# Mutating a nanobody against a Bacillota methyltransferase

Target, a methyltransferase from Bacillota (possibly one domain of it): MCNPPYFAEGSGRASESMAVARSETGCTLAEVVAAAAWCLRTGGAFCLVHRPERLAELLSLMVGAGLEPKRLRLVQHRLEKPPSLVLVEGRKGARPGLEVLPALILTGPDGQDTAEVRRIYHREEN

Starting binder, a 113-residue nanobody: DVQLVESGGGLVQPGGSLRLSCAASESISSLTAMAWYRQGPGEQRELVAVIFPYDVIKYADSVKGRFTISRDNAKNMVYLLMSNLRPEDTAVYYCNRYNFGPWGQGTQVTVSS

Backbone model:
Amino acid sequence: MCNPPYFAEGSGRASESMAVARSETGCTLAEVVAAAAWCLRTGGAFCLVHRPERLAELLSLMVGAGLEPKRLRLVQHRLEKPPSLVLVEGRKGARPGLEVLPALILTGPDGQDTAEVRRIYHREEN
Amino acid sequence: DVQLVESGGGLVQPGGSLRLSCAASESISSLTAMAWYRQGPGEQRELVAVIFPYDVIKYADSVKGRFTISRDNAKNMVYLLMSNLRPEDTAVYYCNRYNFGPWGQGTQVTVSS
Repeated sequence: MCNPPYFAEGSGRASESMAVARSETGCTLAEVVAAAAWCLRTGGAFCLVHRPERLAELLSLMVGAGLEPKRLRLVQHRLEKPPSLVLVEGRKGARPGLEVLPALILTGPDGQDTAEVRRIYHREEN
Repeated sequence: DVQLVESGGGLVQPGGSLRLSCAASESISSLTAMAWYRQGPGEQRELVAVIFPYDVIKYADSVKGRFTISRDNAKNMVYLLMSNLRPEDTAVYYCNRYNFGPWGQGTQVTVSS
């Protein structure tokens, strides 16, 4: 799930479309991006979680639809593993300038959730 | 920069049809969303239709079922076929990349008996 907490402070939120690619459920990635671009106001943010192998297509669709990619974050299980997910935030009508954020690492060397993951998922309990 | 020139406007009676054309000075990627907008006298410019990558199309409710957007990438052209025109469709029509300024001169459409 691509939520504002996965991005650094200052990420867009509120009124944002939280779209996930649904090609397996009947919507193509192009349809998802078009719907987001149509529904957002200028300056509105669109955040999507997707498979890393579709990243080039996703970026191309977003640029073409006027949802300029502004932030990208890779998600990987362990530091030494390749990314398993990519998070992309775009903004309607923005100028080019993609910021690639430090990767979100889910599990540390001890097999436990990293501090950042614990902060995201368990902060209310501690 | 790509120049976009609108044409095909004119005076037409209610119920009539017009096809607007938008000529680009150079090739525009098929992955670039293209749009038609319009601005009536004293009104704000409003979105009419968008053709997104892979020909995903969206229309404003006021024109749905009457207008058809299309493109011919080989000719660097975008079209707006307007049917069953009404007096409220009177406006200057503009073509552009979706959510991109600046604007061209547009083409005037006047629907009047």

The site lay on helical parts of the target, at Ala30 to Trp38 and Leu61 to Ala65, with Lys92 on a nearby strand. The binder's CDR2 covered much of this alanine-rich surface, and its framework residue Leu47 met target Trp38. CDR1 reached target Gly64, and CDR3 reached Ala37 and Lys92. Numbering is sequential along each chain and follows no antibody scheme.

All structures and outcomes were computed, and none was measured in an experiment. Each trial was compared with the parent sequence, the best design up to that point.

## Trial 1: F52V

Binder Phe52, in CDR2, rested against target Ala34, Ala37, Trp38 and Ala65. The valine variant was predicted to bind much more weakly and could not be placed reliably on the target. Valine was probably too short to cover this nonpolar patch.

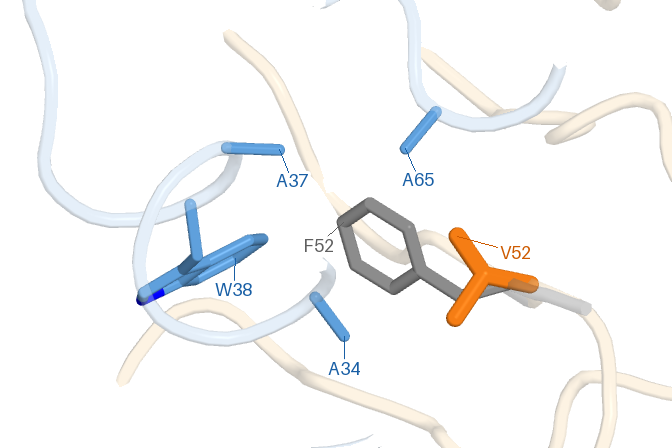
F52V on the parent's pose, with the old side chain gray, the new one orange, and target Ala34, Ala37, Trp38 and Ala65 blue. In every panel, a dashed line is a polar contact in that particular model; only those that persist from model to model count as bonds in the text.

## Trial 2: L31V+F52L+K58G

Alongside Phe52, this trial changed binder Leu31, which grazed target Ser60, Gly64 and Ala65, and binder Lys58, which lay against Trp38. The predicted effect was strongly negative, with no dependable binding geometry. Lost packing around Trp38 may have contributed, but the mutations were not separated.

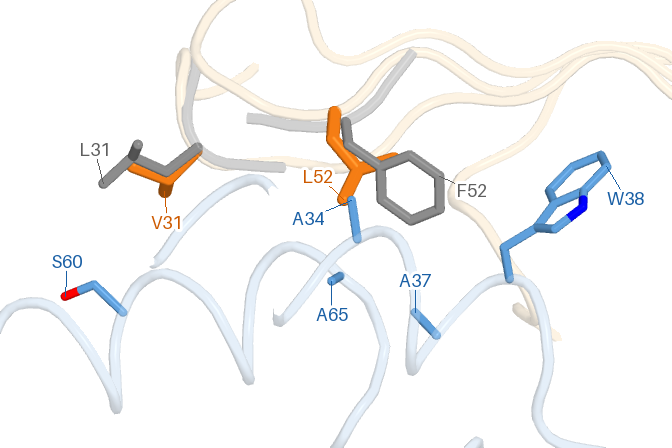
F52L and L31V on the parent's pose, near target Ala34, Trp38, Ser60 and Ala65.

## Trial 3: Y54F

Binder Tyr54, in CDR2, contacted target Ala30 and Leu61. Removing its hydroxyl had a large negative predicted effect and left the complex uncertain. The parent's contacts did not explain this, since phenylalanine retains the ring.

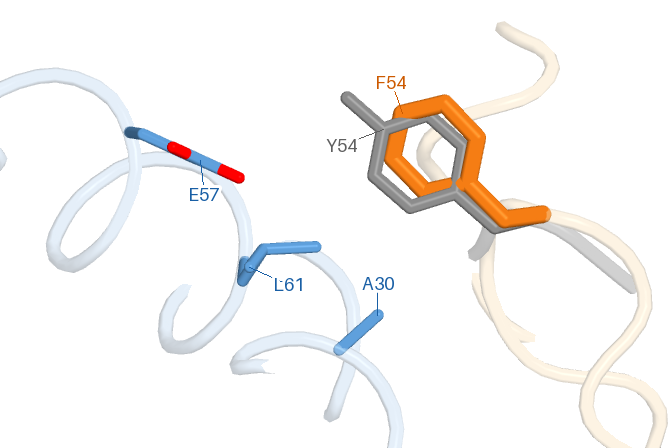
Y54F beside target Ala30, Glu57 and Leu61.

## Trial 4: F52L

This time the binder's ring over target Ala34, Ala37, Trp38 and Ala65 became leucine with no other change. Predicted binding was much weaker, and no clear pose emerged. Hydrophobicity alone seemed insufficient here, and this mutation could have accounted for the loss in trial 2.

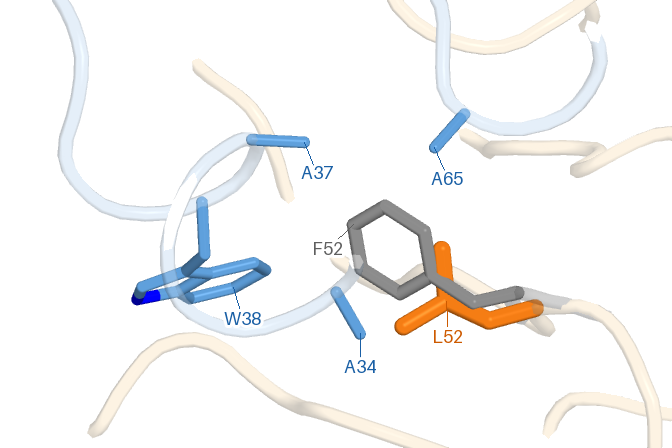
F52L among target Ala34, Ala37, Trp38 and Ala65.

## Trial 5: N99I

Binder Asn99, in CDR3, only brushed target Lys92. The variant was predicted to bind more tightly and became the parent sequence. Ile99 packed against target Lys92 and Gly93, while binder Tyr54 gained a hydrogen bond to Glu57. Isoleucine may have suited the hydrocarbon stem of the lysine better than a polar amide did.

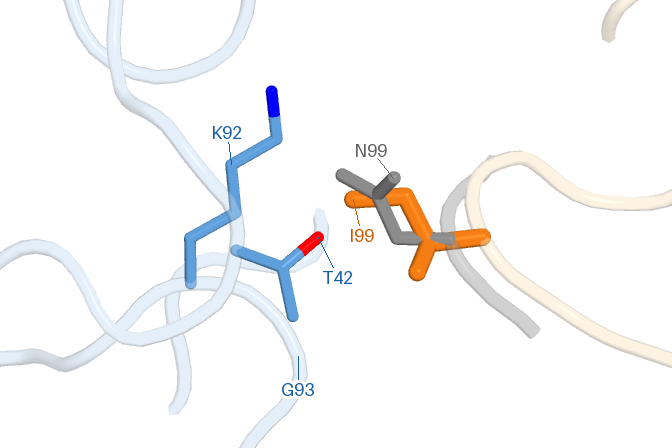
N99I near target Thr42, Lys92 and Gly93.

## Trial 6: V50A

Binder Val50, in CDR2, sat against target Trp38. The predicted effect was positive, and V50A was carried forward with N99I. Ala50 still touched Trp38, and binder Lys58 now also reached target Ala35. The smaller side chain perhaps let the helix settle more snugly against the nanobody.

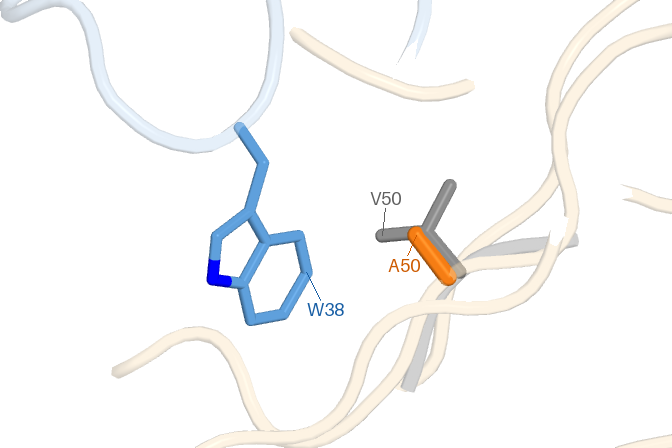
V50A next to target Trp38.

## Trial 7: V56L+K58V+Y98V

Binder Val56 contacted target Ala30, Glu31 and Ala34, and Lys58 contacted Ala35 and Trp38. Binder Tyr98, in CDR3, lay against Ala37, Trp38 and Lys92, hydrogen bonding to Lys92 and the Ala37 backbone. The triple mutant was predicted to bind far more weakly and had no reliable placement. Reshaping three packed side chains probably spoiled the fit, though none could be singled out.

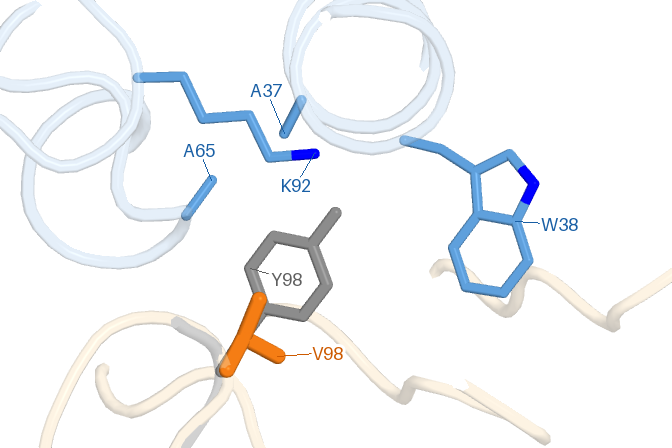
Y98V on the parent's pose, with target Ala37, Trp38, Ala65 and Lys92.

## Trial 8: Y54L+Y59M+F100W

Binder Tyr54 packed against target Ala30 and Leu61, whereas binder Tyr59 and Phe100 only skimmed Trp38 and Gly93, respectively. The predicted effect was roughly neutral, so the parent sequence stayed. Leu54 kept both packing partners, Met59 remained marginal, and Trp100 made no consistent target contact. Leucine apparently could stand in for the ring at position 54, at least in this combination.

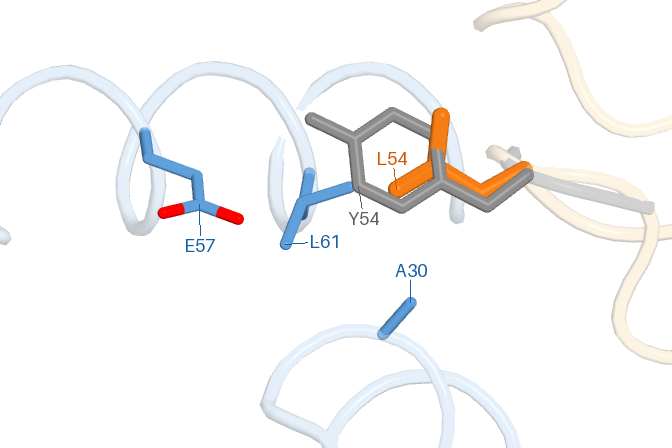
Y54L beside target Ala30, Glu57 and Leu61.

## Trial 9: Y54K

Lysine replaced the binder tyrosine lying on target Ala30 and Leu61. Much weaker binding was predicted, without a well-defined complex. A flexible, charged side chain probably suited these nonpolar partners poorly, even with target Glu57 nearby.

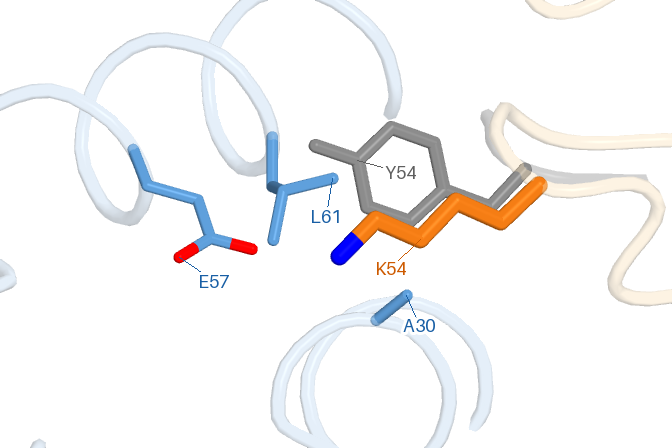
Y54K on the parent's pose, near target Ala30, Glu57 and Leu61.

## Trial 10: F52Y+I99N+F100K

Binder Phe52 covered the alanines beside target Trp38, Ile99 contacted target Lys92, and Phe100 grazed Gly93. Together the mutations had a strongly negative predicted effect, and the binder's position was unresolved. Burying a hydroxyl at position 52 may have been costly, but reversing N99I and adding a charge confounded that reading.

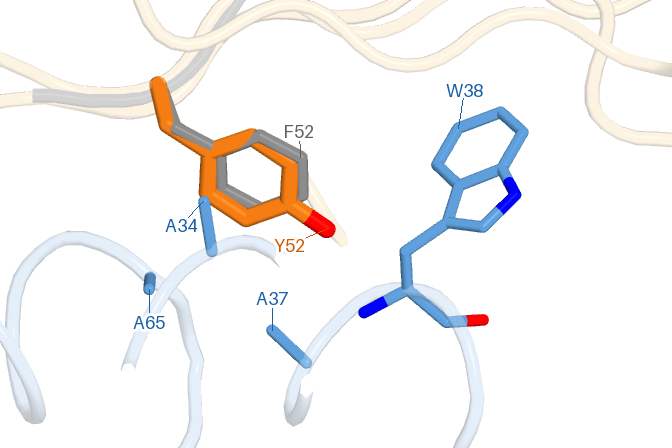
F52Y on the parent's pose, among target Ala34, Ala37, Trp38 and Ala65.

## Trial 11: F52D

Aspartate took the place of binder Phe52 against target Ala34, Ala37, Trp38 and Ala65. This variant was predicted to bind far more weakly and gave no trustworthy pose. It likely lost the ring's packing while bringing a carboxylate to a surface unable to compensate for its desolvation.

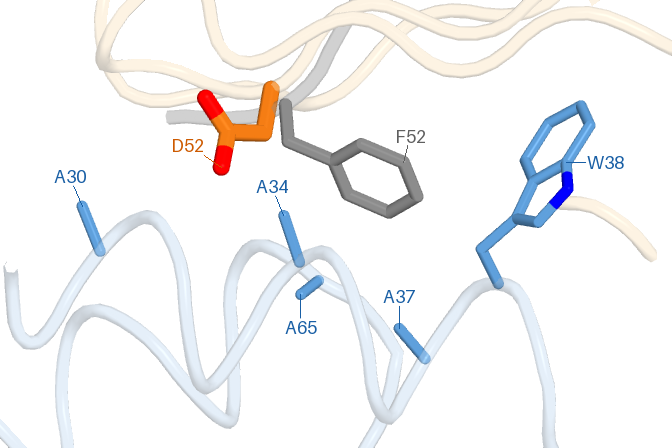
F52D on the parent's pose, with target Ala34, Ala37, Trp38 and Ala65.

## Trial 12: A50M+K58I+Y98F

Binder Ala50, Lys58 and Tyr98 all touched target Trp38, and Tyr98 also hydrogen bonded to Ala37 and Lys92. The predicted effect was large and negative, leaving no dependable contacts to inspect. Crowding at Trp38 and loss of the tyrosine hydroxyl were both plausible causes.

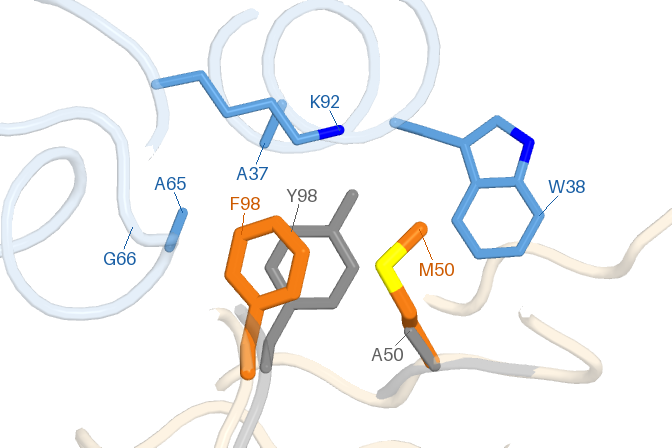
Y98F and A50M on the parent's pose, near target Ala37, Trp38 and Lys92.

## Trial 13: Y98L+I99N+F100R

In the binder's CDR3, Tyr98 held target Ala37, Trp38 and Lys92, Ile99 leaned on Lys92, and Phe100 skimmed Gly93. Predicted binding was about unchanged, and the parent sequence was retained. Leu98, Asn99 and Arg100 made only glancing contacts with target Ala65, Thr42 and Glu68, respectively. These did not explain why losing the packing and hydrogen bonds cost so little.

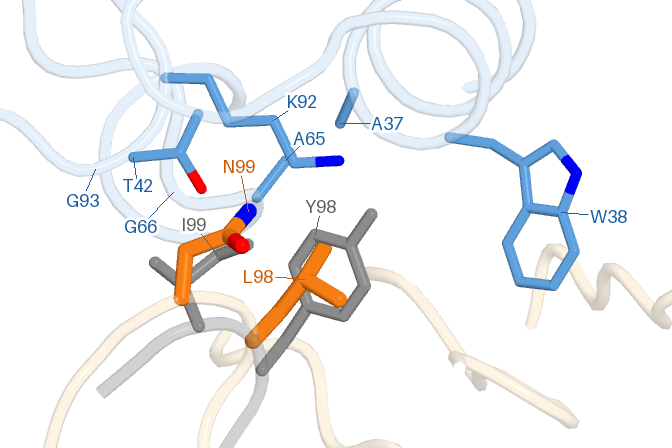
Y98L and I99N near target Ala37, Thr42, Ala65 and Lys92.

## Trial 14: A33E

Binder Ala33, in CDR1, formed a backbone-to-backbone hydrogen bond with target Gly64. Glutamate had a strongly negative predicted effect, and no convincing complex formed. That bond requires a close approach of the two chains, which probably left little room for a long, charged side chain.

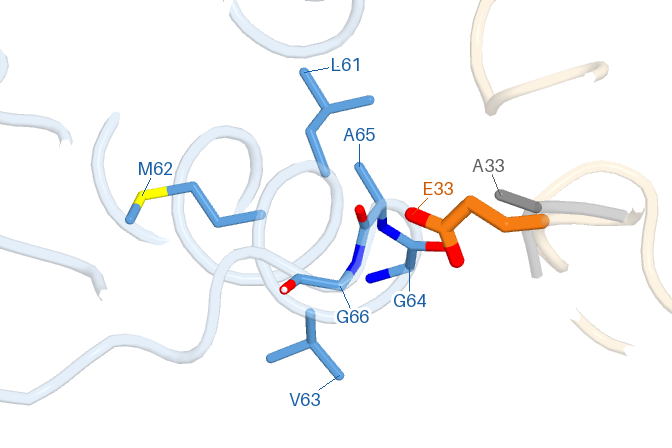
A33E on the parent's pose, beside target Leu61 through Gly66.

## Trial 15: A50Y

The methyl group of binder Ala50 met target Trp38. With tyrosine there, the nanobody was predicted to bind much more weakly and lacked a settled pose. Given that alanine had also outperformed valine, space beside Trp38 appeared limited.

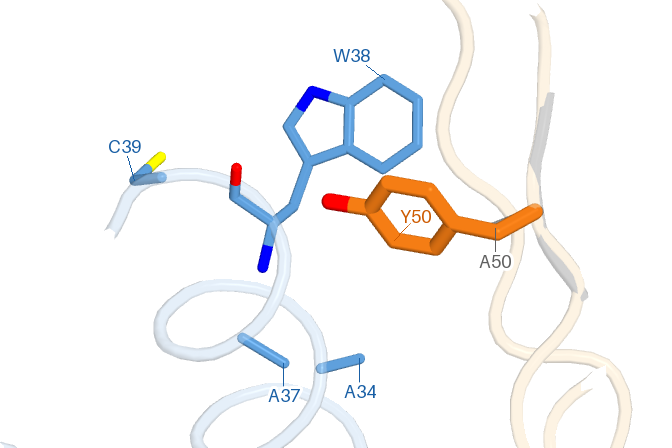
A50Y on the parent's pose, near target Ala34, Ala37, Trp38 and Cys39.

## Trial 16: Y54R

Binder Tyr54, against target Ala30 and Leu61, was changed to arginine. The predicted effect was strongly negative, with the binding geometry uncertain. As with lysine, a long cationic side chain seemed a poor match for this patch.

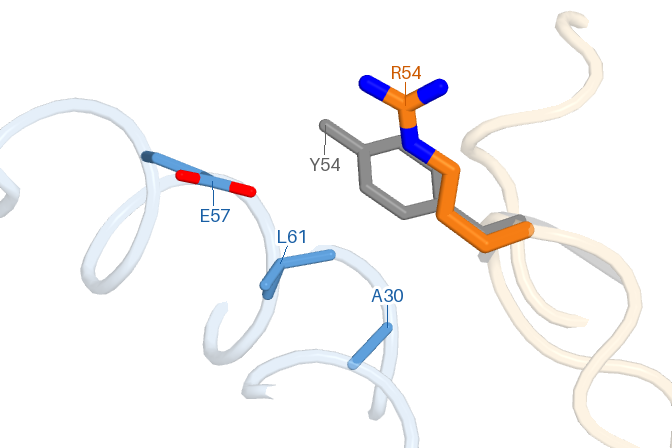
Y54R on the parent's pose, beside target Ala30, Glu57 and Leu61.

## Trial 17: P53G+K58R+Y59N

In the binder's CDR2, Pro53 contacted target Leu61 and Gly64, Lys58 contacted Ala35 and Trp38, and Tyr59 brushed Trp38. The prediction was for much weaker binding, with no reliable arrangement of the chains. Exchanging rigid proline for glycine may have loosened the loop next to Phe52, although either other mutation could have contributed.

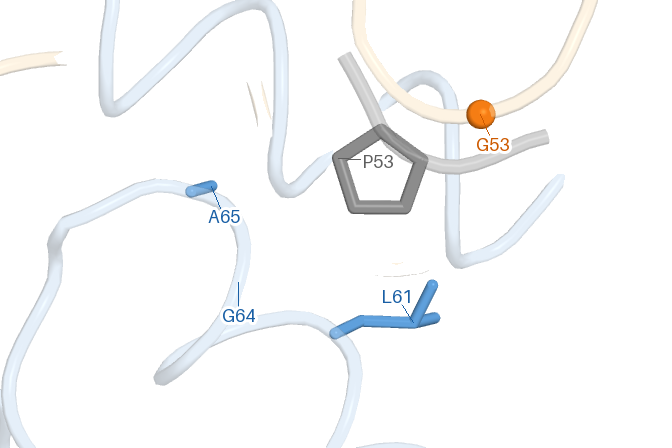
P53G on the parent's pose, near target Leu61, Gly64 and Ala65.

## Trial 18: L31G+Y54L+F100W

Binder Leu31, in CDR1, lightly touched target Ser60 and Gly64, Tyr54 lay on Ala30 and Leu61, and Phe100 grazed Gly93. This combination was predicted to bind more tightly and became the parent sequence. Gly31 just reached Gly64, Leu54 kept Ala30 and Leu61, and Trp100 had no persistent target contact.

Trial 8 shared Y54L+F100W and was neutral, so the difference lay in adding L31G, retaining Tyr59, or both. Glycine might have relaxed CDR1, but the contacts offered no clear explanation.

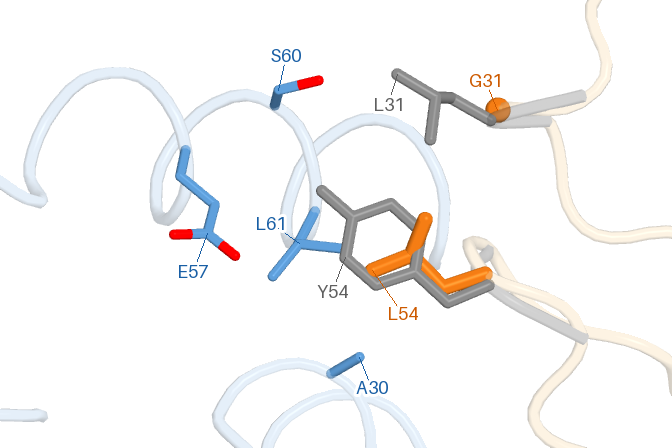
Y54L and L31G with target Ala30, Glu57, Ser60 and Leu61.

## Trial 19: Y98F

Binder Tyr98 packed against target Ala37, Trp38 and Lys92 and hydrogen bonded to Lys92 and the Ala37 backbone. The predicted effect was negative, so tyrosine stayed. Phe98 preserved the packing but lost both hydrogen bonds. The hydroxyl therefore seemed useful in this version of CDR3, although trial 13 suggested that a more extensively altered loop could manage without it.

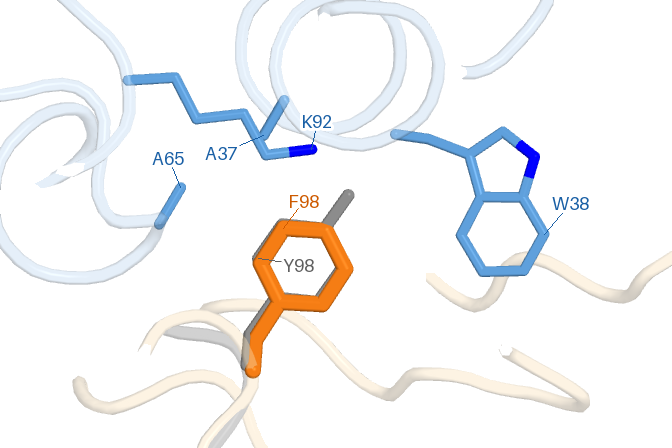
Y98F, with the parent laid onto the variant's pose, near target Ala37, Trp38, Ala65 and Lys92.

## The final design

The best design came from trial 18 and carried L31G+V50A+Y54L+N99I+F100W. It was predicted to bind much more tightly than the starting nanobody, with a confidently modelled interface.

Final sequence: DVQLVESGGGLVQPGGSLRLSCAASESISSGTAMAWYRQGPGEQRELVAAIFPLDVIKYADSVKGRFTISRDNAKNMVYLLMSNLRPEDTAVYYCNRYIWGPWGQGTQVTVSS

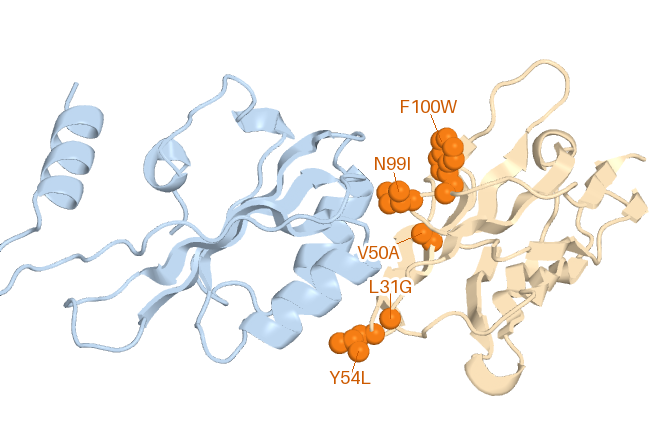
The final complex, with the target pale blue, the binder pale orange, and side chains that differ from the start as orange spheres.

## What this target wants from a binder

The predictions favored a close, largely nonpolar fit around target Trp38 and the neighboring alanines. Binder position 52 did best as phenylalanine, with valine, leucine and aspartate each strongly unfavorable. Position 50 did best as a small alanine, joining binder Leu47 and Lys58 around Trp38. Binder Ala33 kept its backbone hydrogen bond to target Gly64. Binder Pro53, Val56 and Lys58 also packed on the helical surface, but were changed only in combinations, so their individual requirements remained open.

At binder position 54, facing target Ala30 and Leu61, the predictions accepted tyrosine or, alongside other mutations, leucine. They disfavored lysine, arginine and, for unclear reasons, phenylalanine. Near target Lys92, they favored the hydrogen-bonding Tyr98 and hydrophobic Ile99, although one rewritten CDR3 did about as well as its parent. Binder positions 31 and 100 made little direct contact.

Overall, the predictions argued against shrinking the ring at binder position 52, adding bulk at 50, introducing the tested charges at 33, 52 or 54, and removing only the hydroxyl at 54 or 98.